Fitting an antibody to ribosomal protein bS16

How does an antibody grip a surface where long, flexible, charged side chains lie among exposed aromatic rings? Charges are costly to take out of water, while rings offer something to pack against. That is the problem posed by our target, the bacterial small ribosomal subunit protein bS16. All structures and binding outcomes here are computed, and none has been tested by experiment.

The target sequence is: MTVIRLTRMGRNKKPFYRIVVTDSRKRRDSGWIESIGYFNPVVEPKVLKIDEERYNYWLSVGAKPSEKVKKLASK

The starting antibody Fv is: VH: EVQLVESGGGLVQPGRSLRLSCAASGFTLSSYDMHWARQVPGKGLEWVSGIIYGVGYLEYADSVKGRFAMSRDNAKNSLYLEMNSLRTEDTALYYCAKVSPFLSRGSHHGMDVWGQGTTVTVSS VL: DIQMTQSPSSLSASVGDRVTITCRASQSIVNQLSWYQQKPGKAPKLLINSASRLQSGVPPWFSGSGSGTDFTLTISSLQPEDFATYYCQQFYRLPATFGQGTKVEIK

Co-folded model of the target and the binder:
């Protein structure tokens, strides 16, 4: 099953994330199929950058975004 | 036709400051992740700092954190590295580089365009 | 931070030899590894992205393999223009650390 989730790119104690497409059977922060964006939670306002073409493609082929990714992308 | 040109290097005494410039042509610099790397003559490459496009994220190597500040000027299509409190170990050839497009398919992450570098010598 | 260890640090080889350079990450970086070639007096040139994807214009006798922690750059038949220093770099987490380099010299 293909999922769209956050994975950490930042250093310890400085959160910064990639938005990745991965296989749900793998551990969080393990391998991914594609990286499609970034999320910076440590600035105000928090900043999301996502490749909308790739996001919509993966949704169209049945990928399931995590609840956090859904909330971020709905804005 | 995509090109990066570094400038602003020179000979300075320890404790002084320099500002390096990186002028981009053939692409819009603010649309890409940009990095600085350095190389002591005859030695290996060291990552110095980077900026992630569109998300306001800056990071520095521990060896320069608190002393170096990275910035850009979109109107001049230029990237800067302000180097303060310089030390002899900061002596190196400094490169700026562009990372593969954020929005490219396949998640390419390599530093695909490099300048030719500008030399900084810190000596008493 | 993720340490990248290259092996060997230098090697001597003849034209036509098969050359293998390894890069080991201190933790999994998936396939987020790039290989660079650097000739004296020149800027590094990106050869391989994402562990195995050859960049445009790179000769077909270069190849990359590996995932997780162990990666290999292979030069299947070394040419005179391939005597250079080679670096790996991970981009999985910042700082985007380089390996120490591997110098390939003429025997």
């Amino acid at each position: 099953m293909t999922v769209i989730r956050l994975t950490r790119m930042g250093r310890n104690k400085k959160p910064f994330y990639r938005i990745v497409v991965t296989d749900s059977r793998k551990r969080r922060d393990s391998g991914w199929i594609e990286s499609i964006g970034y999320f910076n939670p440590v600035v105000e306002p928090k900043v999301l950058k996502i490749d909308e073409e790739r996001y919509n493609y993966w949704l169209s082929v049945g990928a399931k975004p995590s609840e956090k990714v859904k909330k971020l992308a709905s804005k | 036709e995509v090109q990066l040109v570094e400038s602003g290097g020179g000979l300075v005494q320890p404790g002084r400051s320099l500002r390096l410039s990186c002028a981009a042509s053939g692409f819009t610099l603010s649309s890409y992740d940009m990095h600085w790397a350095r190389q002591v003559p005859g030695k290996g490459l060291e990552w110095v700092s980077g900026i992630i496009y569109g998300v306001g994220y800056l990071e520095y190597a521990d060896s320069v954190k608190g002393r170096f500040a990275m910035s850009r000027d979109n109107a001049k299509n230029s990237l800067y590295l302000e180097m303060n409190s310089l030390r002899t170990e900061d002596t190196a050839l400094y490169y700026c580089a562009k990372v593969s497009p954020f929005l490219s398919r396949g998640s390419h992450h390599g530093m695909d365009v490099w300048g030719q570098g500008t030399t900084v010598t810190v000596s008493s | 931070d993720i340490q990248m260890t290259q092996s060997p640090s230098s090697l001597s080889a003849s034209v036509g030899d098969r050359v293998t350079i390894t890069c080991r990450a201190s933790q999994s970086i998936v396939n987020q590894l790039s290989w660079y070639q650097q000739k004296p007096g020149k800027a590094p040139k990106l050869l391989i992205n994402s562990a195995s994807r050859l960049q445009s214009g790179v000769p077909p006798w270069f190849s990359g393999s590996g995932s997780g922690t162990d990666f290999t750059l292979t030069i299947s038949s070394l040419q005179p223009e391939d005597f250079a220093t080679y670096y790996c770099q991970q981009f999985y987490r910042l700082p985007a650390t380089f390996g120490q380099g591997t110098k390939v010299e003429i025997k």

Numbering runs sequentially along each chain. Antibody residues are marked VH or VL, and each variant is built on, and compared with, the best design so far.

We begin in CDR-H3 with VH Pro101Leu + Leu103Ser. The proline has no steady contact, and the leucine rests against target Asp51. Predicted binding is essentially unchanged. VH Leu101 finds no partner and VH Ser103 only grazes target Glu34, so we keep the starting design.

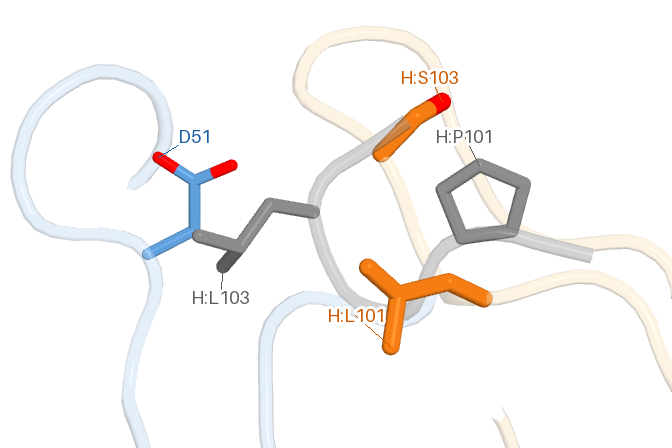
VH Pro101Leu + Leu103Ser near target Asp51, with old side chains in gray, new ones in orange and target residues in blue. The close-ups each come from a single predicted structure, whose polar contacts are dashed; the text follows the consensus of the predictions, so the two can differ.

VL Phe91Lys changes a CDR-L3 residue whose backbone hydrogen-bonds to target Arg18. The calculation has no real preference. Lysine keeps the bond, which needs no particular side chain.

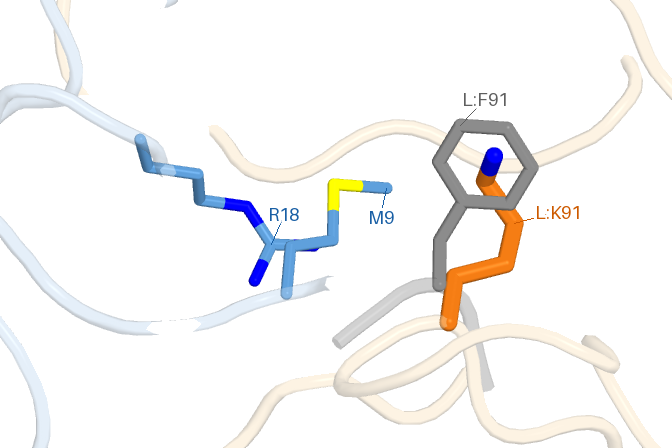
VL Phe91Lys with target Met9 and Arg18.

Now take VH Leu103Ser + VL Ala96Phe. The leucine lies on target Asp51, while the alanine, in CDR-L3, has no lasting contact. This variant is predicted to bind more tightly, and we carry both changes forward. The serine just brushes Asp51, VL Phe96 packs on target Met9, and VH Asp33 gains a hydrogen bond to target Tyr38, although VL Arg93 and Leu94 lose some packing. A ring against methionine is a plausible source of the gain, but neither change is tested alone.

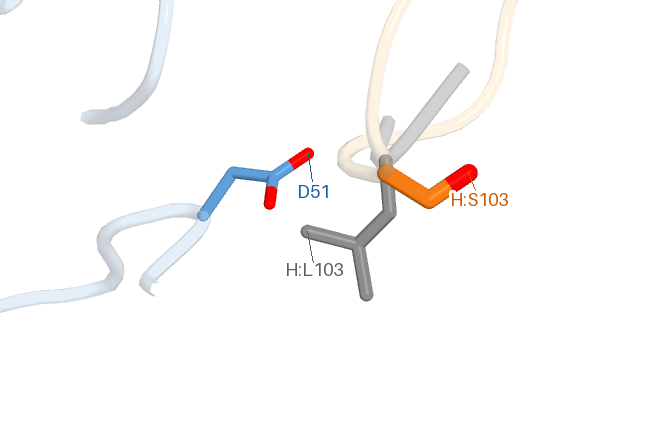
VH Leu103Ser with target Asp51.

VH Tyr32His alters a CDR-H1 residue with no regular partner on the target. Expected affinity stays about level, and the histidine makes no steady contact either.

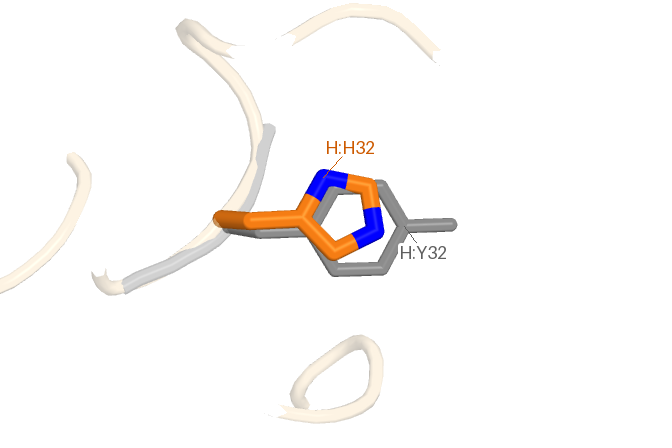
VH Tyr32His, with no target residue close enough to draw.

In VL Phe91Lys + Tyr92Phe, both original residues bond to target Arg18 through their backbones, and the tyrosine also lies against target Trp32. The pair is favored by the calculation, and both changes stay. Those contacts persist, and VL Ser28 gains a hydrogen bond to target Asp29. Since the lysine alone was neutral earlier, removing the hydroxyl beside Trp32 may be what helps, though the changes could act together.

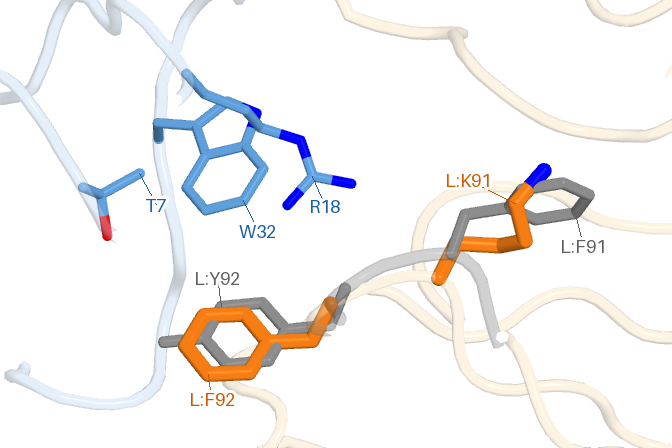
VL Phe91Lys + Tyr92Phe with target Thr7, Arg18 and Trp32.

Consider VH Glu59Gln + VL Asn31Lys. The CDR-H2 glutamate packs against target Arg11, and the CDR-L1 asparagine against target Ser30. The variant is predicted to impair binding severely, and no reliable bound arrangement emerges. Both changes make the antibody more positive against a target rich in arginine and lysine, so repulsion is a reasonable suspect, but we cannot apportion blame.

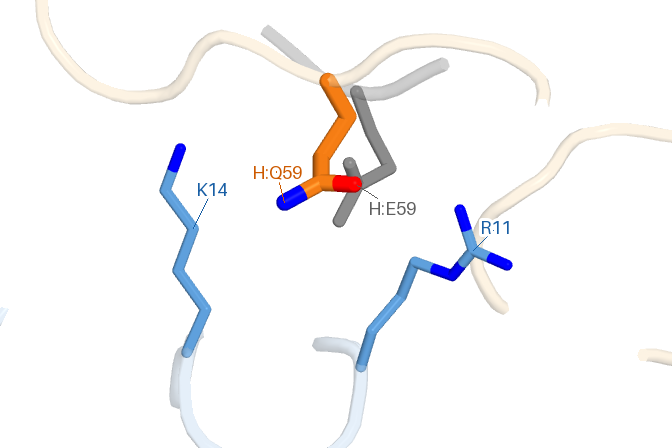
VH Glu59Gln with target Arg11 and Lys14.

VH Tyr57Leu + Phe102Leu replaces two rings. The CDR-H2 tyrosine covers target Lys14 and Phe16, and the CDR-H3 phenylalanine spans target Ile36, Gly37, Tyr38, Lys49 and Asp51. The calculation strongly disfavors the pair. VH Leu57 retains only Phe16, VH Leu102 no longer reaches Lys49 or Asp51, and the backbone of VH Leu58 loses its bond to Lys14. Leucine probably lacks the reach and flat face for one or both sites.

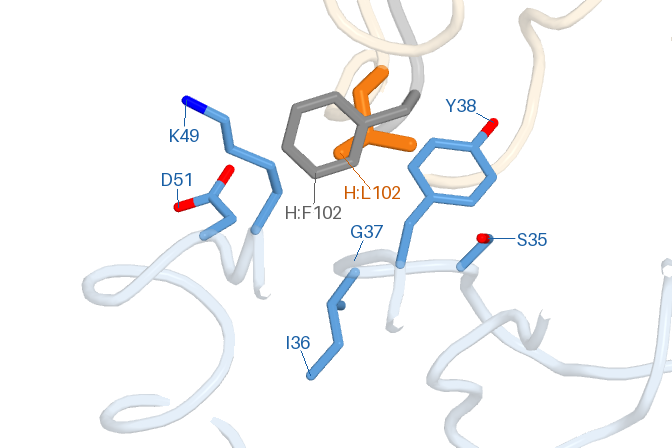
VH Phe102Leu with target Ile36, Gly37, Tyr38, Lys49 and Asp51.

With VH Tyr53Gln, we change a CDR-H2 ring that leans on target Lys49. Predicted affinity hardly moves. Glutamine hydrogen-bonds to that lysine instead, apparently an even trade, and the tyrosine stays.

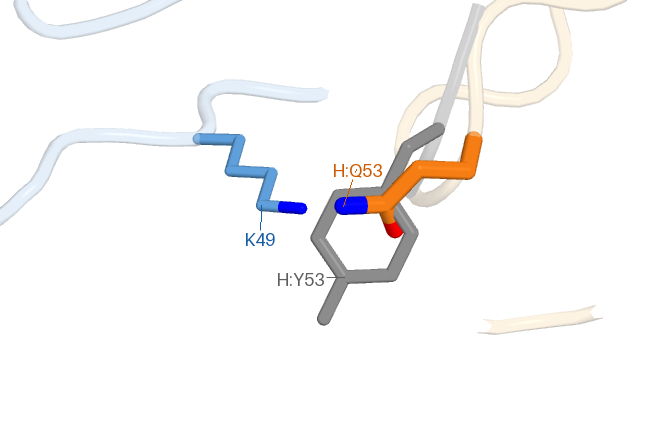
VH Tyr53Gln with target Lys49.

Next comes VH Asp33Ser + Val55Met. The aspartate hydrogen-bonds to target Tyr38; the CDR-H2 valine packs on target Phe16, Tyr38 and Val47, with a backbone bond to Asn40. This variant is predicted to bind more weakly. Serine loses the Tyr38 bond, and methionine keeps Asn40 and Val47 but exchanges the rings for target Lys49. Either retreat from the aromatic patch could explain the result.

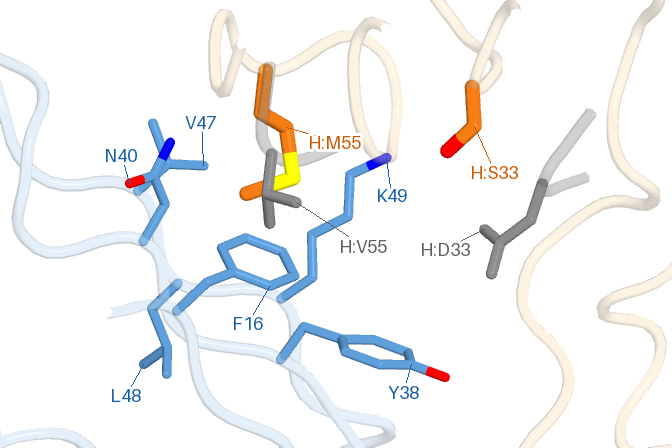
VH Asp33Ser + Val55Met with target Phe16, Tyr38, Asn40, Val47 and Lys49.

VH Ile52Phe changes a CDR-H2 residue that sits against target Phe16 and Tyr38. It is expected to enhance affinity, and becomes the best design so far. Phenylalanine keeps both partners and also reaches target Met9, while VH Asp33, Val55 and Tyr57 gain packing nearby. The larger ring seems to fill this hydrophobic patch more completely, outweighing the loss of contact between VH Ser103 and target Asp51.

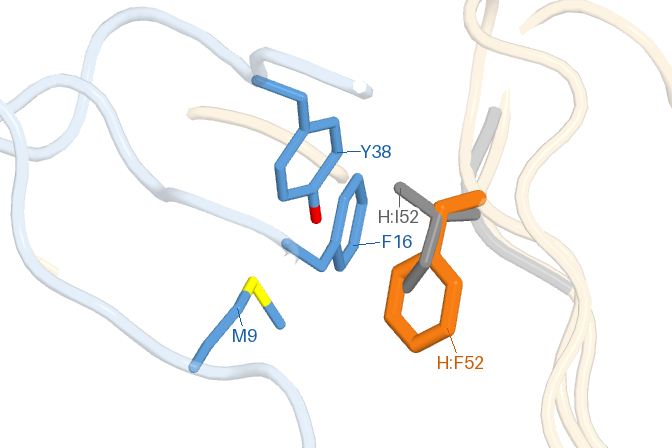
VH Ile52Phe with target Met9, Phe16 and Tyr38.

For VH Tyr57Asp, note that the tyrosine now hydrogen-bonds to the backbone of target Lys14 and packs on Lys14, Phe16, Asn40 and Val42. Here the calculation predicts much weaker binding. Aspartate touches only Phe16, and VH Val55 loses its bond to Asn40. Even near a lysine, a short acid seems a poor substitute for a broad ring.

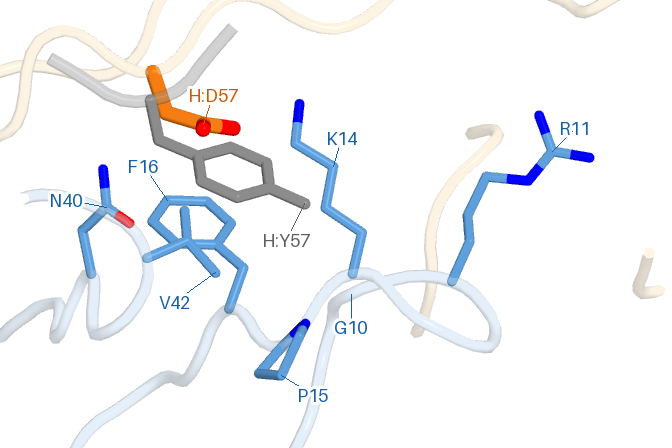
VH Tyr57Asp with target Lys14, Phe16, Asn40 and Val42.

VH Asp33Trp replaces the CDR-H1 aspartate that both bonds to and packs on target Tyr38. The change is expected to reduce affinity. Tryptophan still hydrogen-bonds to Tyr38 and reaches target Met9 and Phe16, but VH Phe52 loses those same partners. The two rings appear to compete for one space.

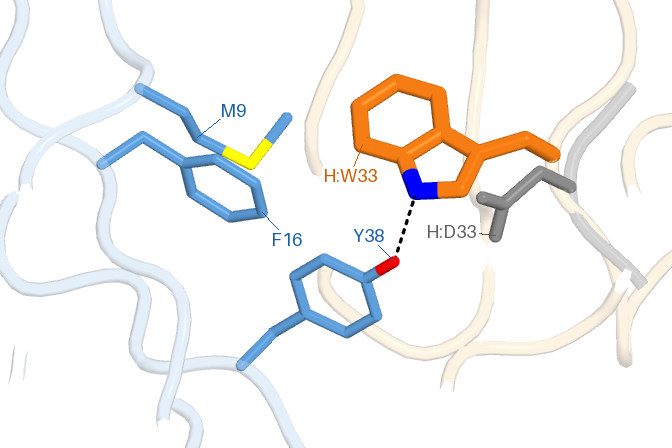
VH Asp33Trp with target Met9, Phe16 and Tyr38.

VL Leu94Gly removes the side chain of a CDR-L3 residue joined to target Met9 by a backbone-to-backbone hydrogen bond. Predicted binding falls sharply. That bond survives, yet VH Tyr57 and Leu58 lose theirs to target Lys14. The local contacts do not explain this; perhaps glycine loosens the loop or withdraws support from neighboring CDR-H2.

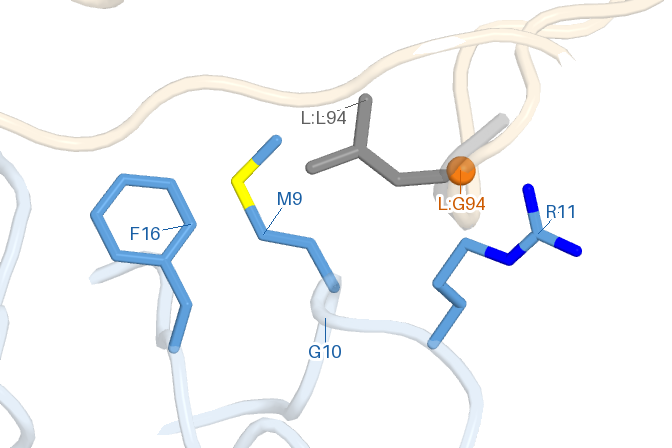
VL Leu94Gly with target Met9, Gly10, Arg11 and Phe16.

Now VH Tyr57Leu comes on its own, replacing the ring that spans target Lys14, Phe16, Asn40 and Val42. It is disfavored by the calculation. Leucine holds only Phe16, and VH Leu58 again loses its Lys14 bond. The penalty is milder than with aspartate, perhaps because leucine is nonpolar, but hydrophobicity alone does not seem to replace tyrosine's reach and hydroxyl.

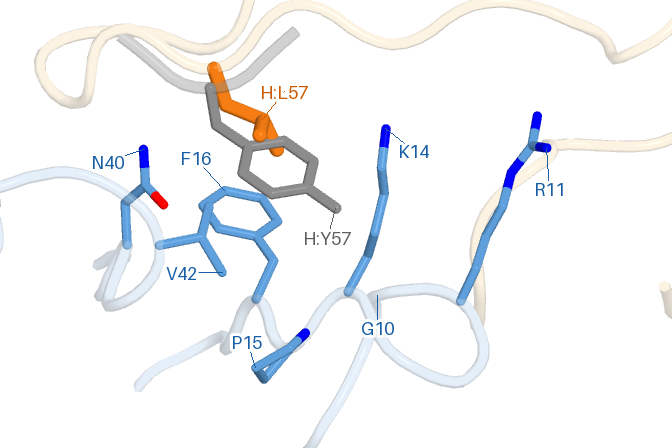
VH Tyr57Leu with target Lys14, Phe16, Asn40 and Val42.

In VL Phe92Gln + Phe96Leu, the first ring packs on target Trp32, with a backbone bond to Arg18, and the second packs on target Met9. Together the changes are predicted to impair binding. Glutamine stays against Trp32 but loses the Arg18 bond, and leucine scarcely reaches Met9. Either loss could be responsible.

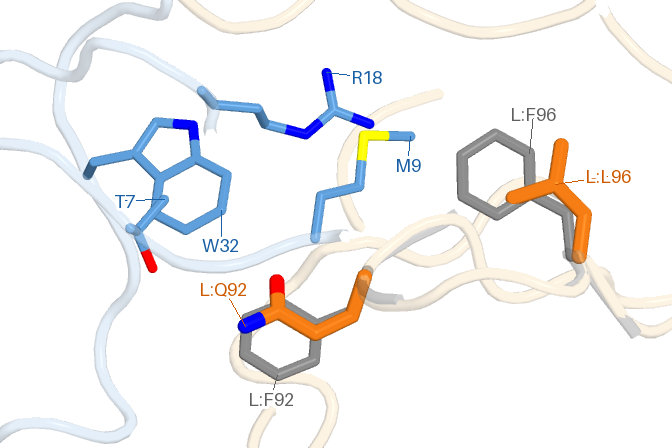
VL Phe92Gln + Phe96Leu with target Met9, Arg18 and Trp32.

VH Phe52Tyr + VL Leu94Gly changes the ring on target Met9, Phe16 and Tyr38, along with the leucine whose backbone bonds to Met9. The variant is predicted to bind far more weakly. Both positions keep their contacts, but VH Tyr57 again loses its bond to target Lys14. The glycine alone carried a similarly large penalty, so we learn little about the added hydroxyl.

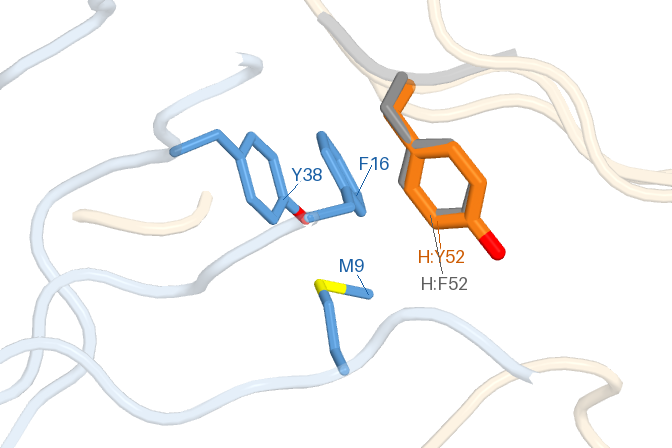
VH Phe52Tyr with target Met9, Phe16 and Tyr38.

Take VH Leu58Glu + VL Phe92Leu. The leucine's backbone bonds to target Lys14, while the phenylalanine's bonds to target Arg18 and its ring meets Trp32. Predicted binding is about the same, and neither change is kept. All these contacts remain, suggesting that VH position 58 works through its backbone and that VL position 92 need not be aromatic.

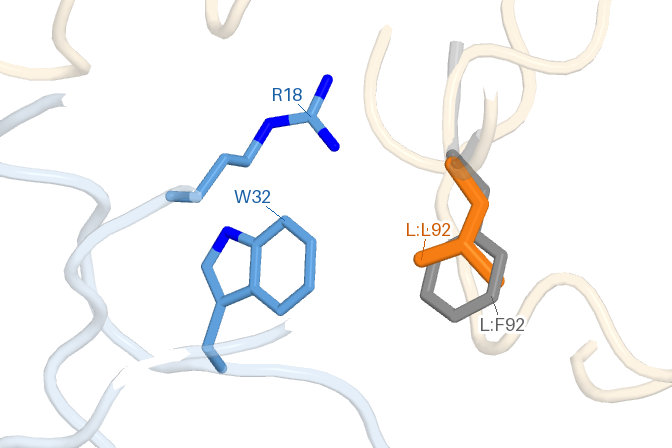
VL Phe92Leu with target Arg18 and Trp32.

The best design overall therefore carries VH Ile52Phe + Leu103Ser and VL Phe91Lys + Tyr92Phe + Ala96Phe. It is predicted to bind far more tightly than the start, with a confidently modelled interface.

Its sequence is: VH: EVQLVESGGGLVQPGRSLRLSCAASGFTLSSYDMHWARQVPGKGLEWVSGIFYGVGYLEYADSVKGRFAMSRDNAKNSLYLEMNSLRTEDTALYYCAKVSPFSSRGSHHGMDVWGQGTTVTVSS VL: DIQMTQSPSSLSASVGDRVTITCRASQSIVNQLSWYQQKPGKAPKLLINSASRLQSGVPPWFSGSGSGTDFTLTISSLQPEDFATYYCQQKFRLPFTFGQGTKVEIK

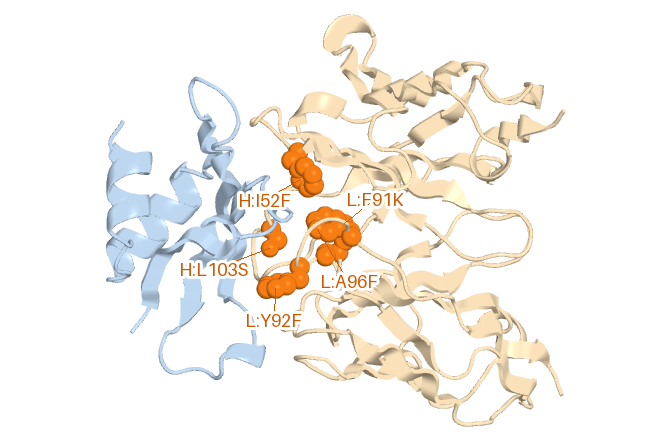
The whole complex, with the target in pale blue, the antibody in pale orange and side chains that differ from the start as orange spheres.

So what does this target want? The predictions favor close packing over target Met9, Phe16 and Tyr38, with phenylalanine at VH 52 and tyrosine at VH 57 extending to target Lys14. They are also consistent with keeping aspartate at VH 33, compact valine at VH 55, phenylalanines at VH 102 and VL 96, and a nonpolar side chain at VL 92 against target Trp32, though much of that evidence comes from paired changes.

Backbone bonds to target Met9, Lys14, Arg18 and Asn40 frame this patch, and VH 32, 53 and 58 and VL 91 tolerate the substitutions tried. The predictions argue against shrinking VH Tyr57, crowding VH Phe52 with a tryptophan at VH 33, putting glycine at VL 94, and neutralizing VH Glu59 beside target Arg11 while adding a lysine at VL 31.